Target, the Clp protease adapter protein ClpS from Gammaproteobacteria: MSKLKDSLLVLNQGSDVDPSQPNQDDGLLLAPDKPALKRPSMYQVVMLNDDFTPMHFVVEVLVRFFAMNEEKATQVMLAVHTQGKAVCGIYSKDIAETKVAQVNEYSAECDHPLLCELQKQD

Starting design, an 82-residue minibinder: SSLSPAKRRRLELMYEIQAELRELRGEPSEFFRENAELPRGLEEALEAQLEHLRSIRGMSEEERERAREEFEREFERRFEGQ

Predicted starting complex, target first:
Amino acid sequence: MSKLKDSLLVLNQGSDVDPSQPNQDDGLLLAPDKPALKRPSMYQVVMLNDDFTPMHFVVEVLVRFFAMNEEKATQVMLAVHTQGKAVCGIYSKDIAETKVAQVNEYSAECDHPLLCELQKQD
Amino acid sequence: SSLSPAKRRRLELMYEIQAELRELRGEPSEFFRENAELPRGLEEALEAQLEHLRSIRGMSEEERERAREEFEREFERRFEGQ
């Protein structure tokens, strides 16, 4: 079956994409597991593949809402397409919720069922 | 919420179709990558796809192939130019 062949660029290889940790440079504490520490949990924003949303729109969303450049966004989009989902970023709960809402609302306004969801990180 | 009722209905159908496709692993889904230039016809086409996917849930792979071929012929007759 056909797809949006006239509007798609050929995949340009050369960089690794880590769908689980696209924004991972931090100096935060990595404390041992102590049940009473009450440290804030971090959440992954995970983008889900679907069969309606054009690939170029996925790239636009990744650039717009996750601060990716086009090369990185294309690599993450391909991971979503081939693996069914990919991590777009890791944030505190409130920020992750905001990112999910922004993507889902923007996508719906553009008539696409593209969804992100939260996944608590251990 | 800024979604019109018609836009909300189309999105809900797309979400439900996608949920069914995730359950049915390997079922083809490429009928709807075209844009929605015929919104009323699109809603009916989405409803037909959803009904089809639900009807094949318990079928074997061989039965699904036959059902898919029949659905594709009917879908083409109803929603695409003849």

The site centred on two target loops, one carrying Asn49, Asp50, Asp51 and Phe52, the other Asp111, His112 and Pro113, with helical Ala108 and strand residue Leu115 nearby. The starting binder met it mainly through helix 1. All structures and binding effects described here were computed, not measured in a laboratory.

Each round made substitutions in the template, the best design so far, and was compared with it.

## Round 1

S2G + K7R + Q18R + S29K made the starting design far less likely to bind, by the model. Binder Gln18 and Ser29 had hydrogen-bonded to target Asp51, and Lys7 had formed a salt bridge with target Asp111. The variant had no reliable pose, so added positive charge alone was apparently insufficient at this acidic site.

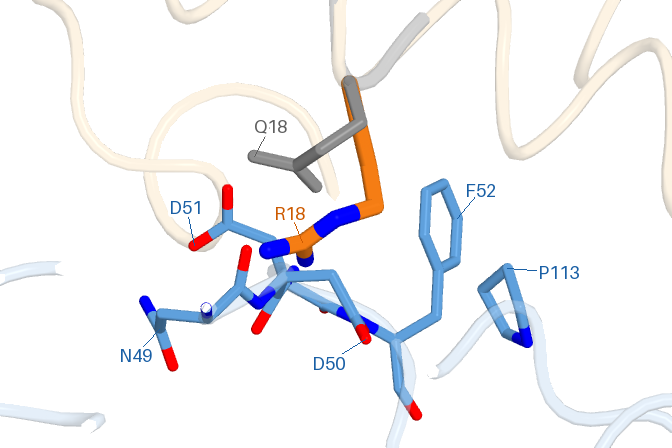
Q18R overlaid on the template pose near target Asp50, Asp51 and Phe52, with the old side chain gray, the new one orange and target residues blue. In every panel, a dashed line is a polar contact in that particular model; the text follows the consensus of the predictions, so the two can differ.

## Round 2

The model rated L3E + R10M + M14Q + I17F less likely to bind. Binder Arg10 had paired with target Asp111, while Leu3, Met14 and Ile17 had lain against target Ala108, Pro113 and Phe52. Removing that charge and making nonpolar contacts polar may both have mattered, but no dependable pose emerged.

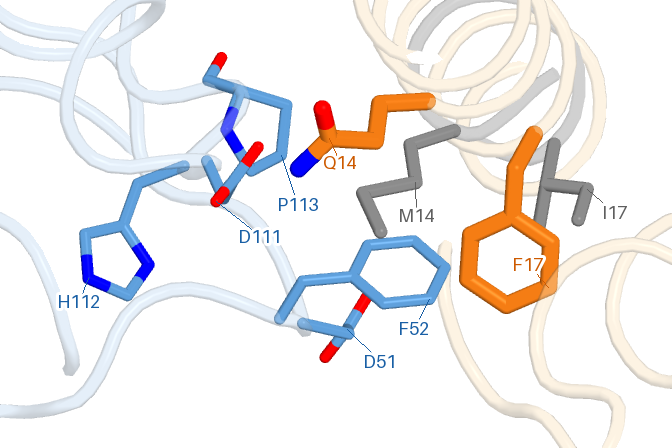
M14Q and I17F overlaid on the template pose near target Phe52, Asp111 and Pro113.

## Round 3

With L21K + A36F + Q49H + E80P, predicted binding became less likely. Of these binder positions, only Leu21 had steadily touched the target, at Asp51. Lysine might have complemented that acid, but the variant's placement was uncertain, and the contacts did not explain the decline.

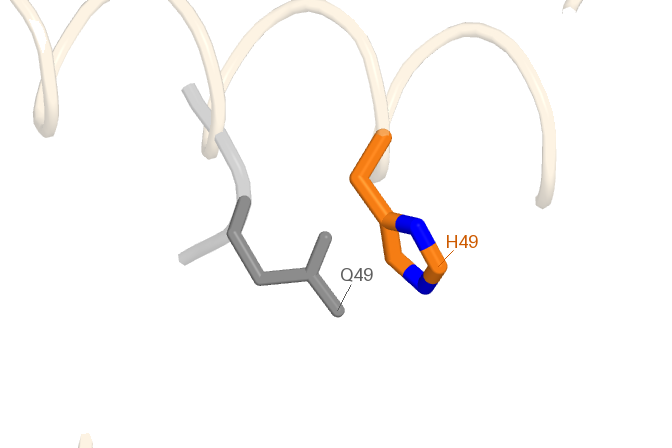
Q49H overlaid on the template pose, with no target residue close enough to draw.

## Round 4

Y15F + L21I + F32S lowered the modelled likelihood of binding. Binder Tyr15 had rested on target Pro113 and Leu115, and Phe32 on target Phe52. The substitutions removed a hydroxyl from the first and an aromatic ring from the second, plausibly costing packing around Phe52, although no firm pose was available to confirm this.

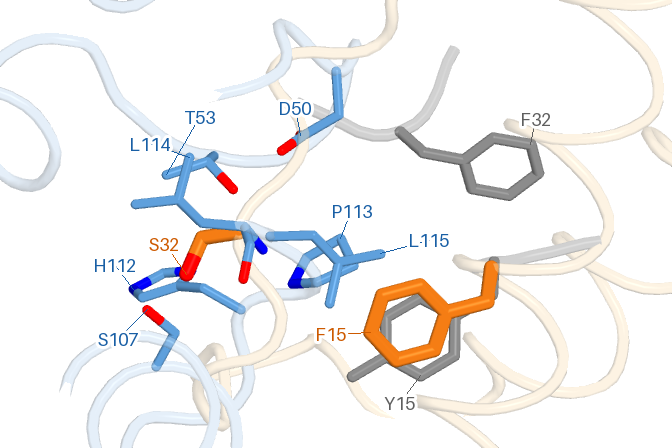
Y15F and F32S overlaid on the template pose near target Asp50, Pro113 and Leu115.

## Round 5

L11M + L21I + E30Q + R33E was less likely to bind, by the model, and could not be placed reliably. Binder Leu11 had nestled among target Ala108, Asp111, His112 and Pro113. Binder Arg33 had formed a salt bridge with target Asp51, so glutamate there may have turned attraction into repulsion.

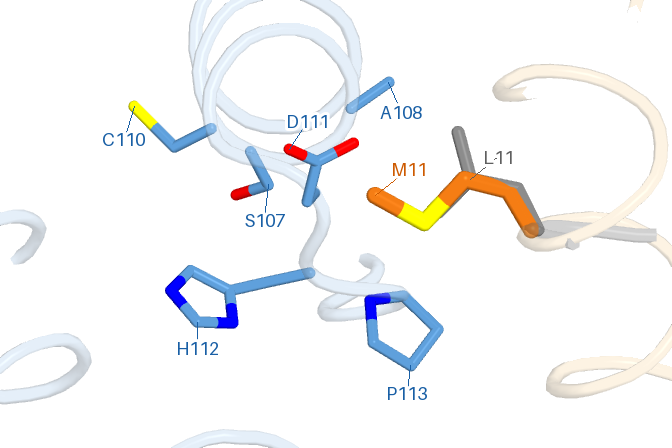
L11M overlaid on the template pose near target Ala108, His112 and Pro113.

## Round 6

After I17L + Q18T + R22E + E30N, the model found binding far less likely and settled on no clear pose. Binder Ile17 had touched target Phe52, Gln18 had hydrogen-bonded to target Asp51, and Arg22 to the backbone of target Asn49. Glutamate cannot donate that last bond and would bring negative charge toward an acidic loop, a possible cause.

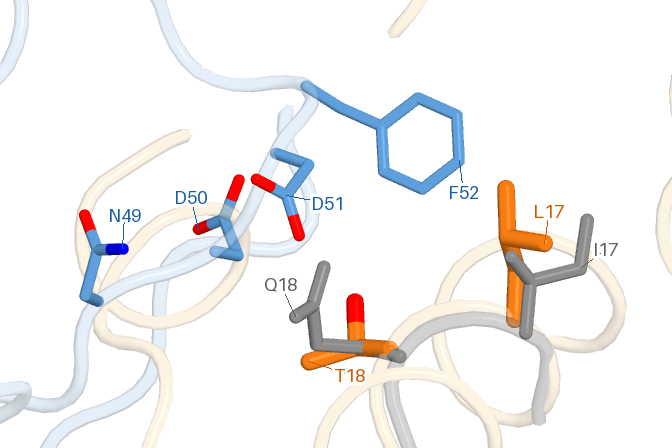
Q18T and I17L overlaid on the template pose near target Asn49, Asp51 and Phe52.

## Round 7

L11M + M14L + Q18R gave a design predicted to be less likely to bind. All three sat on the contact face of helix 1, where binder Met14 had spanned target Phe52 and Pro113. No trustworthy pose resulted. L11M and Q18R had each appeared in an earlier decline, but neither was tested alone.

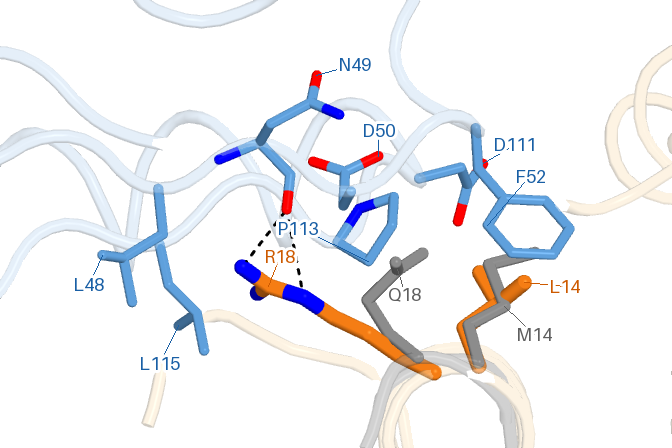
Q18R and M14L near target Asp50, Phe52 and Pro113.

## Round 8

Binding was less likely, by the model, with L11I + L21V + E30D + L46H. Binder Leu11 and Leu21 became β-branched residues, which suit helices less well, and Leu46, which had touched target Phe52 from helix 3, became more polar. Either effect could have contributed, but the pose was unresolved.

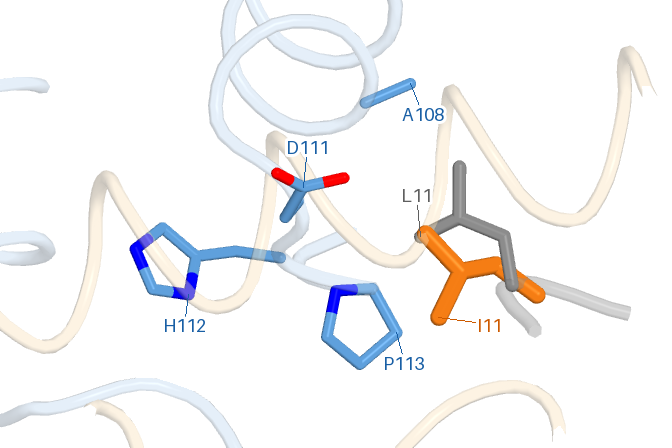
L11I overlaid on the template pose near target Ala108, His112 and Pro113.

## Round 9

Y15R + R25Y + E30S was also computed as less likely to bind, leaving the starting design as the template. Only binder Tyr15 had made steady contacts, with target Pro113 and Leu115. Without a credible pose, the loss of its ring could not be separated from the changes at binder positions 25 and 30.

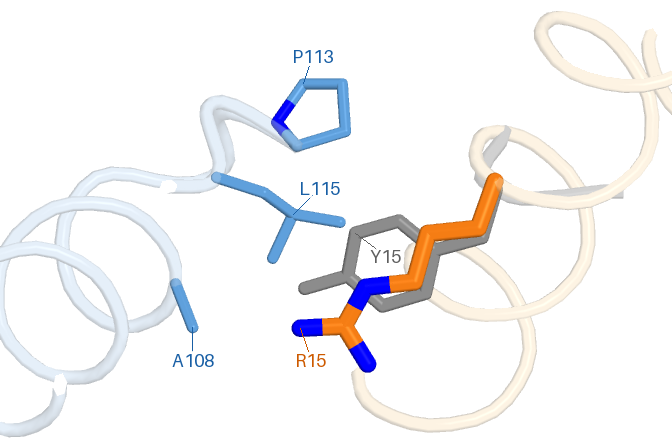
Y15R overlaid on the template pose near target Ala108, Pro113 and Leu115.

## Round 10

Y15R + Q18S + F32M was more likely to bind, by the model, and became the template. Binder Arg15 retained the packing against target Pro113 and Leu115 and added hydrogen bonds to the backbone of target Asn104, Pro113 and Leu114. Arginine suits such a surface because its aliphatic stem can pack while its tip donates to carbonyls. Binder Ser18 bonded to the backbone of target Asp50, whereas glutamine had bonded to Asp51.

The pose shifted: binder positions 32 and 46 lost contact with target Phe52, and binder Lys7 lost its bond to the backbone of target Glu109. Since Y15R had also featured in round 9, any benefit from it seemed to depend on the accompanying substitutions.

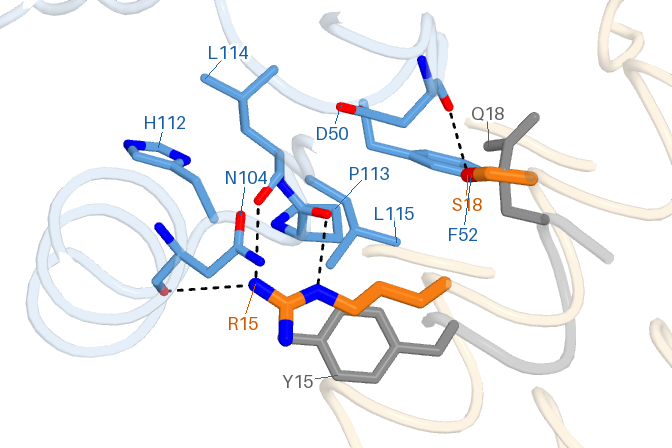
Y15R and Q18S near target Asp50, Asn104, Pro113, Leu114 and Leu115.

## Round 11

M14R + A36L + L42E raised the predicted likelihood of binding and was carried forward. Binder Arg14 touched target Phe52 and Pro113, as methionine had, and added a salt bridge with target Asp111, which binder Leu11 ceased to contact. Binder Leu36 offered target Phe52 a larger nonpolar surface than alanine, while position 42 stayed clear of the target. The salt bridge was a plausible, but not isolated, source of the gain.

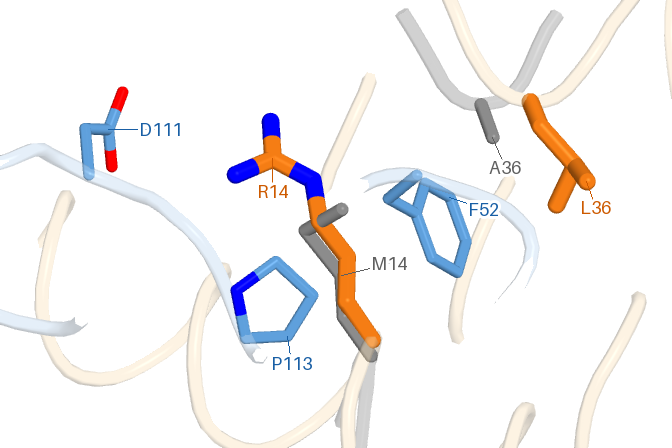
M14R and A36L near target Phe52, Asp111 and Pro113.

## Round 12

E23R + S29V + E76R left the design about as likely to bind, by the model, and was not retained. None of these binder positions held a steady target contact before or after, consistent with the neutral result, although binder Pro28 lost its contact with target Asp51.

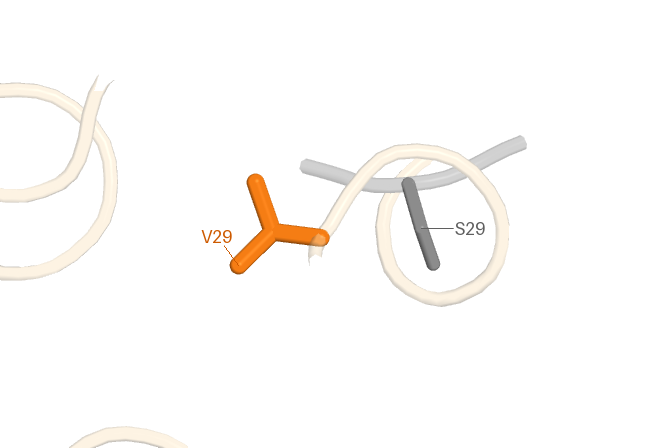
S29V with the template overlaid on the variant pose, and no target residue close enough to draw.

## Round 13

The model judged R15I + S18M + R22L + P28N far less likely to bind and found no convincing pose. Isoleucine and leucine could not reproduce the hydrogen bonds from binder Arg15 and Arg22 to the target backbone, which probably contributed. Methionine also put more bulk where binder Ser18 had fitted against target Asp50.

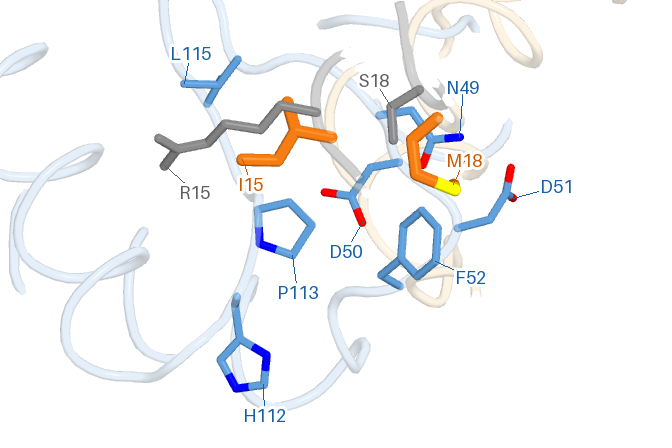
R15I and S18M overlaid on the template pose near target Asp50, Pro113 and Leu115.

## Round 14

R15Q + I17T + L36S likewise made predicted binding far less likely, with no well-defined pose. Glutamine is shorter than binder Arg15 and uncharged, so it may not have reached the same target carbonyls. Binder Ile17 and Leu36, both partners of target Phe52, became smaller and polar, offering a second explanation.

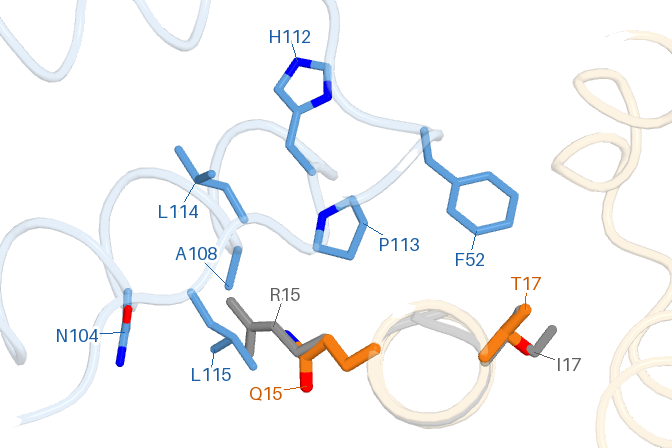
R15Q and I17T near target Phe52, Asn104, Pro113 and Leu114.

## Round 15

With S29V + P39A + G41D + Q49S, the design was more likely to bind, by the model, and replaced the template. Binder Val29 took over from Pro28 in contacting target Asp51, and binder Arg33 gained a hydrogen bond to the backbone of that aspartate. The other substitutions made no steady target contact. S29V had brought no evident gain in round 12, so the loop changes at binder positions 39 and 41 may have helped indirectly.

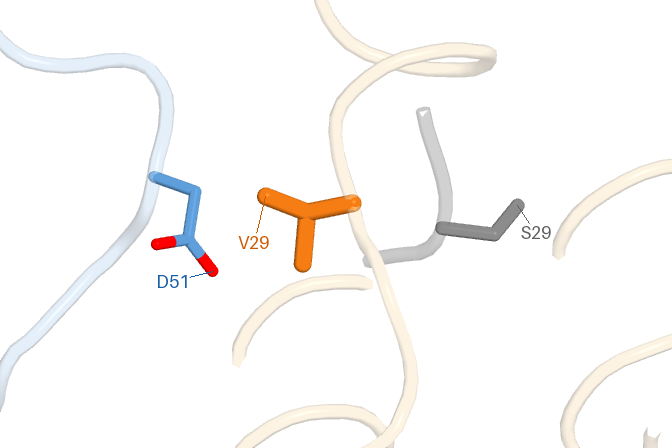
S29V beside target Asp51.

## Round 16

E23R + E51A + E65A + E80L increased the modelled likelihood of binding and was kept. None of these binder positions steadily touched the target, but binder Ser18 gained a hydrogen bond to the backbone of target Asn49. Removing glutamates may have eased repulsion from the acidic site, although round 12 had also removed some without benefit, so the cause remained uncertain.

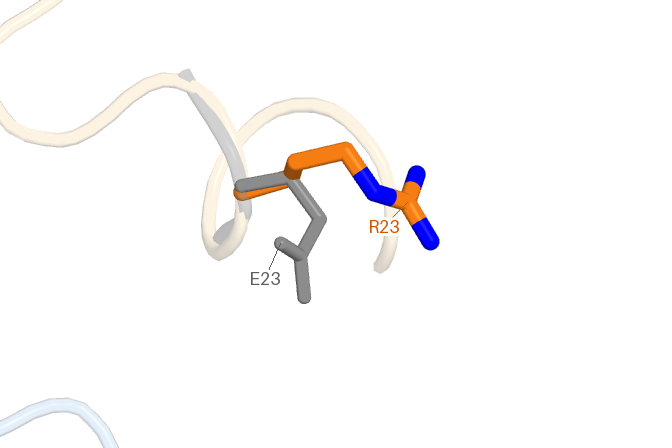
E23R, with no target residue close enough to draw.

## Round 17

L38K + E43R + E76R was neither clearly more nor less likely to bind, by the model, and the template stood. These binder positions remained outside the interface, and binder Ser18 lost its bond to target Asn49. Further positive charge away from the site thus showed no predicted advantage.

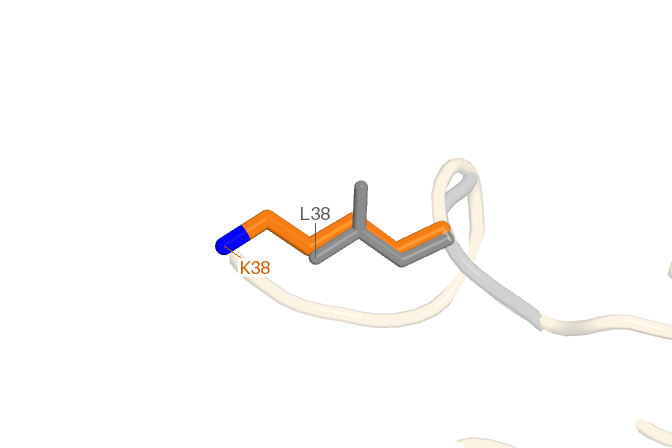
L38K, with no target residue close enough to draw.

## Final design and target preferences

The best design came from round 16 and combined the substitutions of rounds 10, 11, 15 and 16: SSLSPAKRRRLELRREISAELRRLRGEPVEFMRENLELARDEEEALEASLAHLRSIRGMSEEERARAREEFEREFERRFLGQ

By the model, it was far more likely to bind than the starting design, and its interface was predicted with confidence.

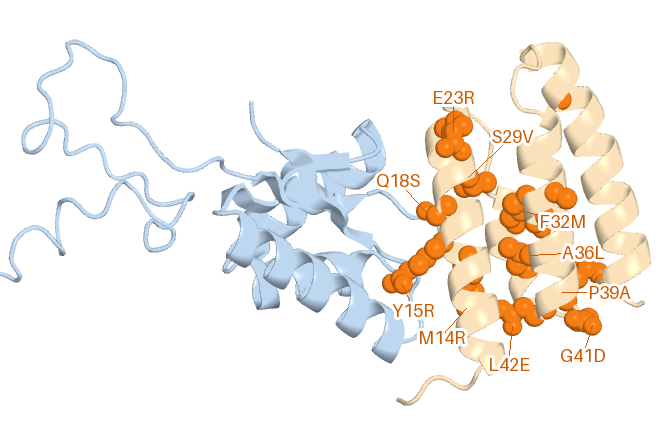
The final complex, with the target pale blue, the binder pale orange and side chains that differ from the start as orange spheres.

The predictions favored a binder that combined nonpolar packing with well-placed hydrogen-bond donors, although substitutions were always tested in groups. At one target loop, binder Arg14 paired with Asp111, and binder Arg15 lay over Pro113 and Leu115 while bonding to the backbone of Asn104, Pro113 and Leu114. Binder Leu3 and Leu11 covered target Ala108, with Leu11 also touching Pro113.

At the other loop, target Phe52 was surrounded by hydrophobic binder side chains: Ile17, Leu21, Leu36 and Met32, which had regained contact. The neighbouring target residues Asn49, Asp50 and Asp51 were served by a small polar serine at binder position 18, arginines at 22 and 33, and valine at 29.

The predictions argued against removing the arginines at binder positions 15 and 22, placing acids at 22 or 33, putting long side chains at 18, or making the residues around target Phe52 polar. They favored positive side chains where these could reach a specific target carboxylate or backbone carbonyl, and gave no consistent reward for adding them elsewhere.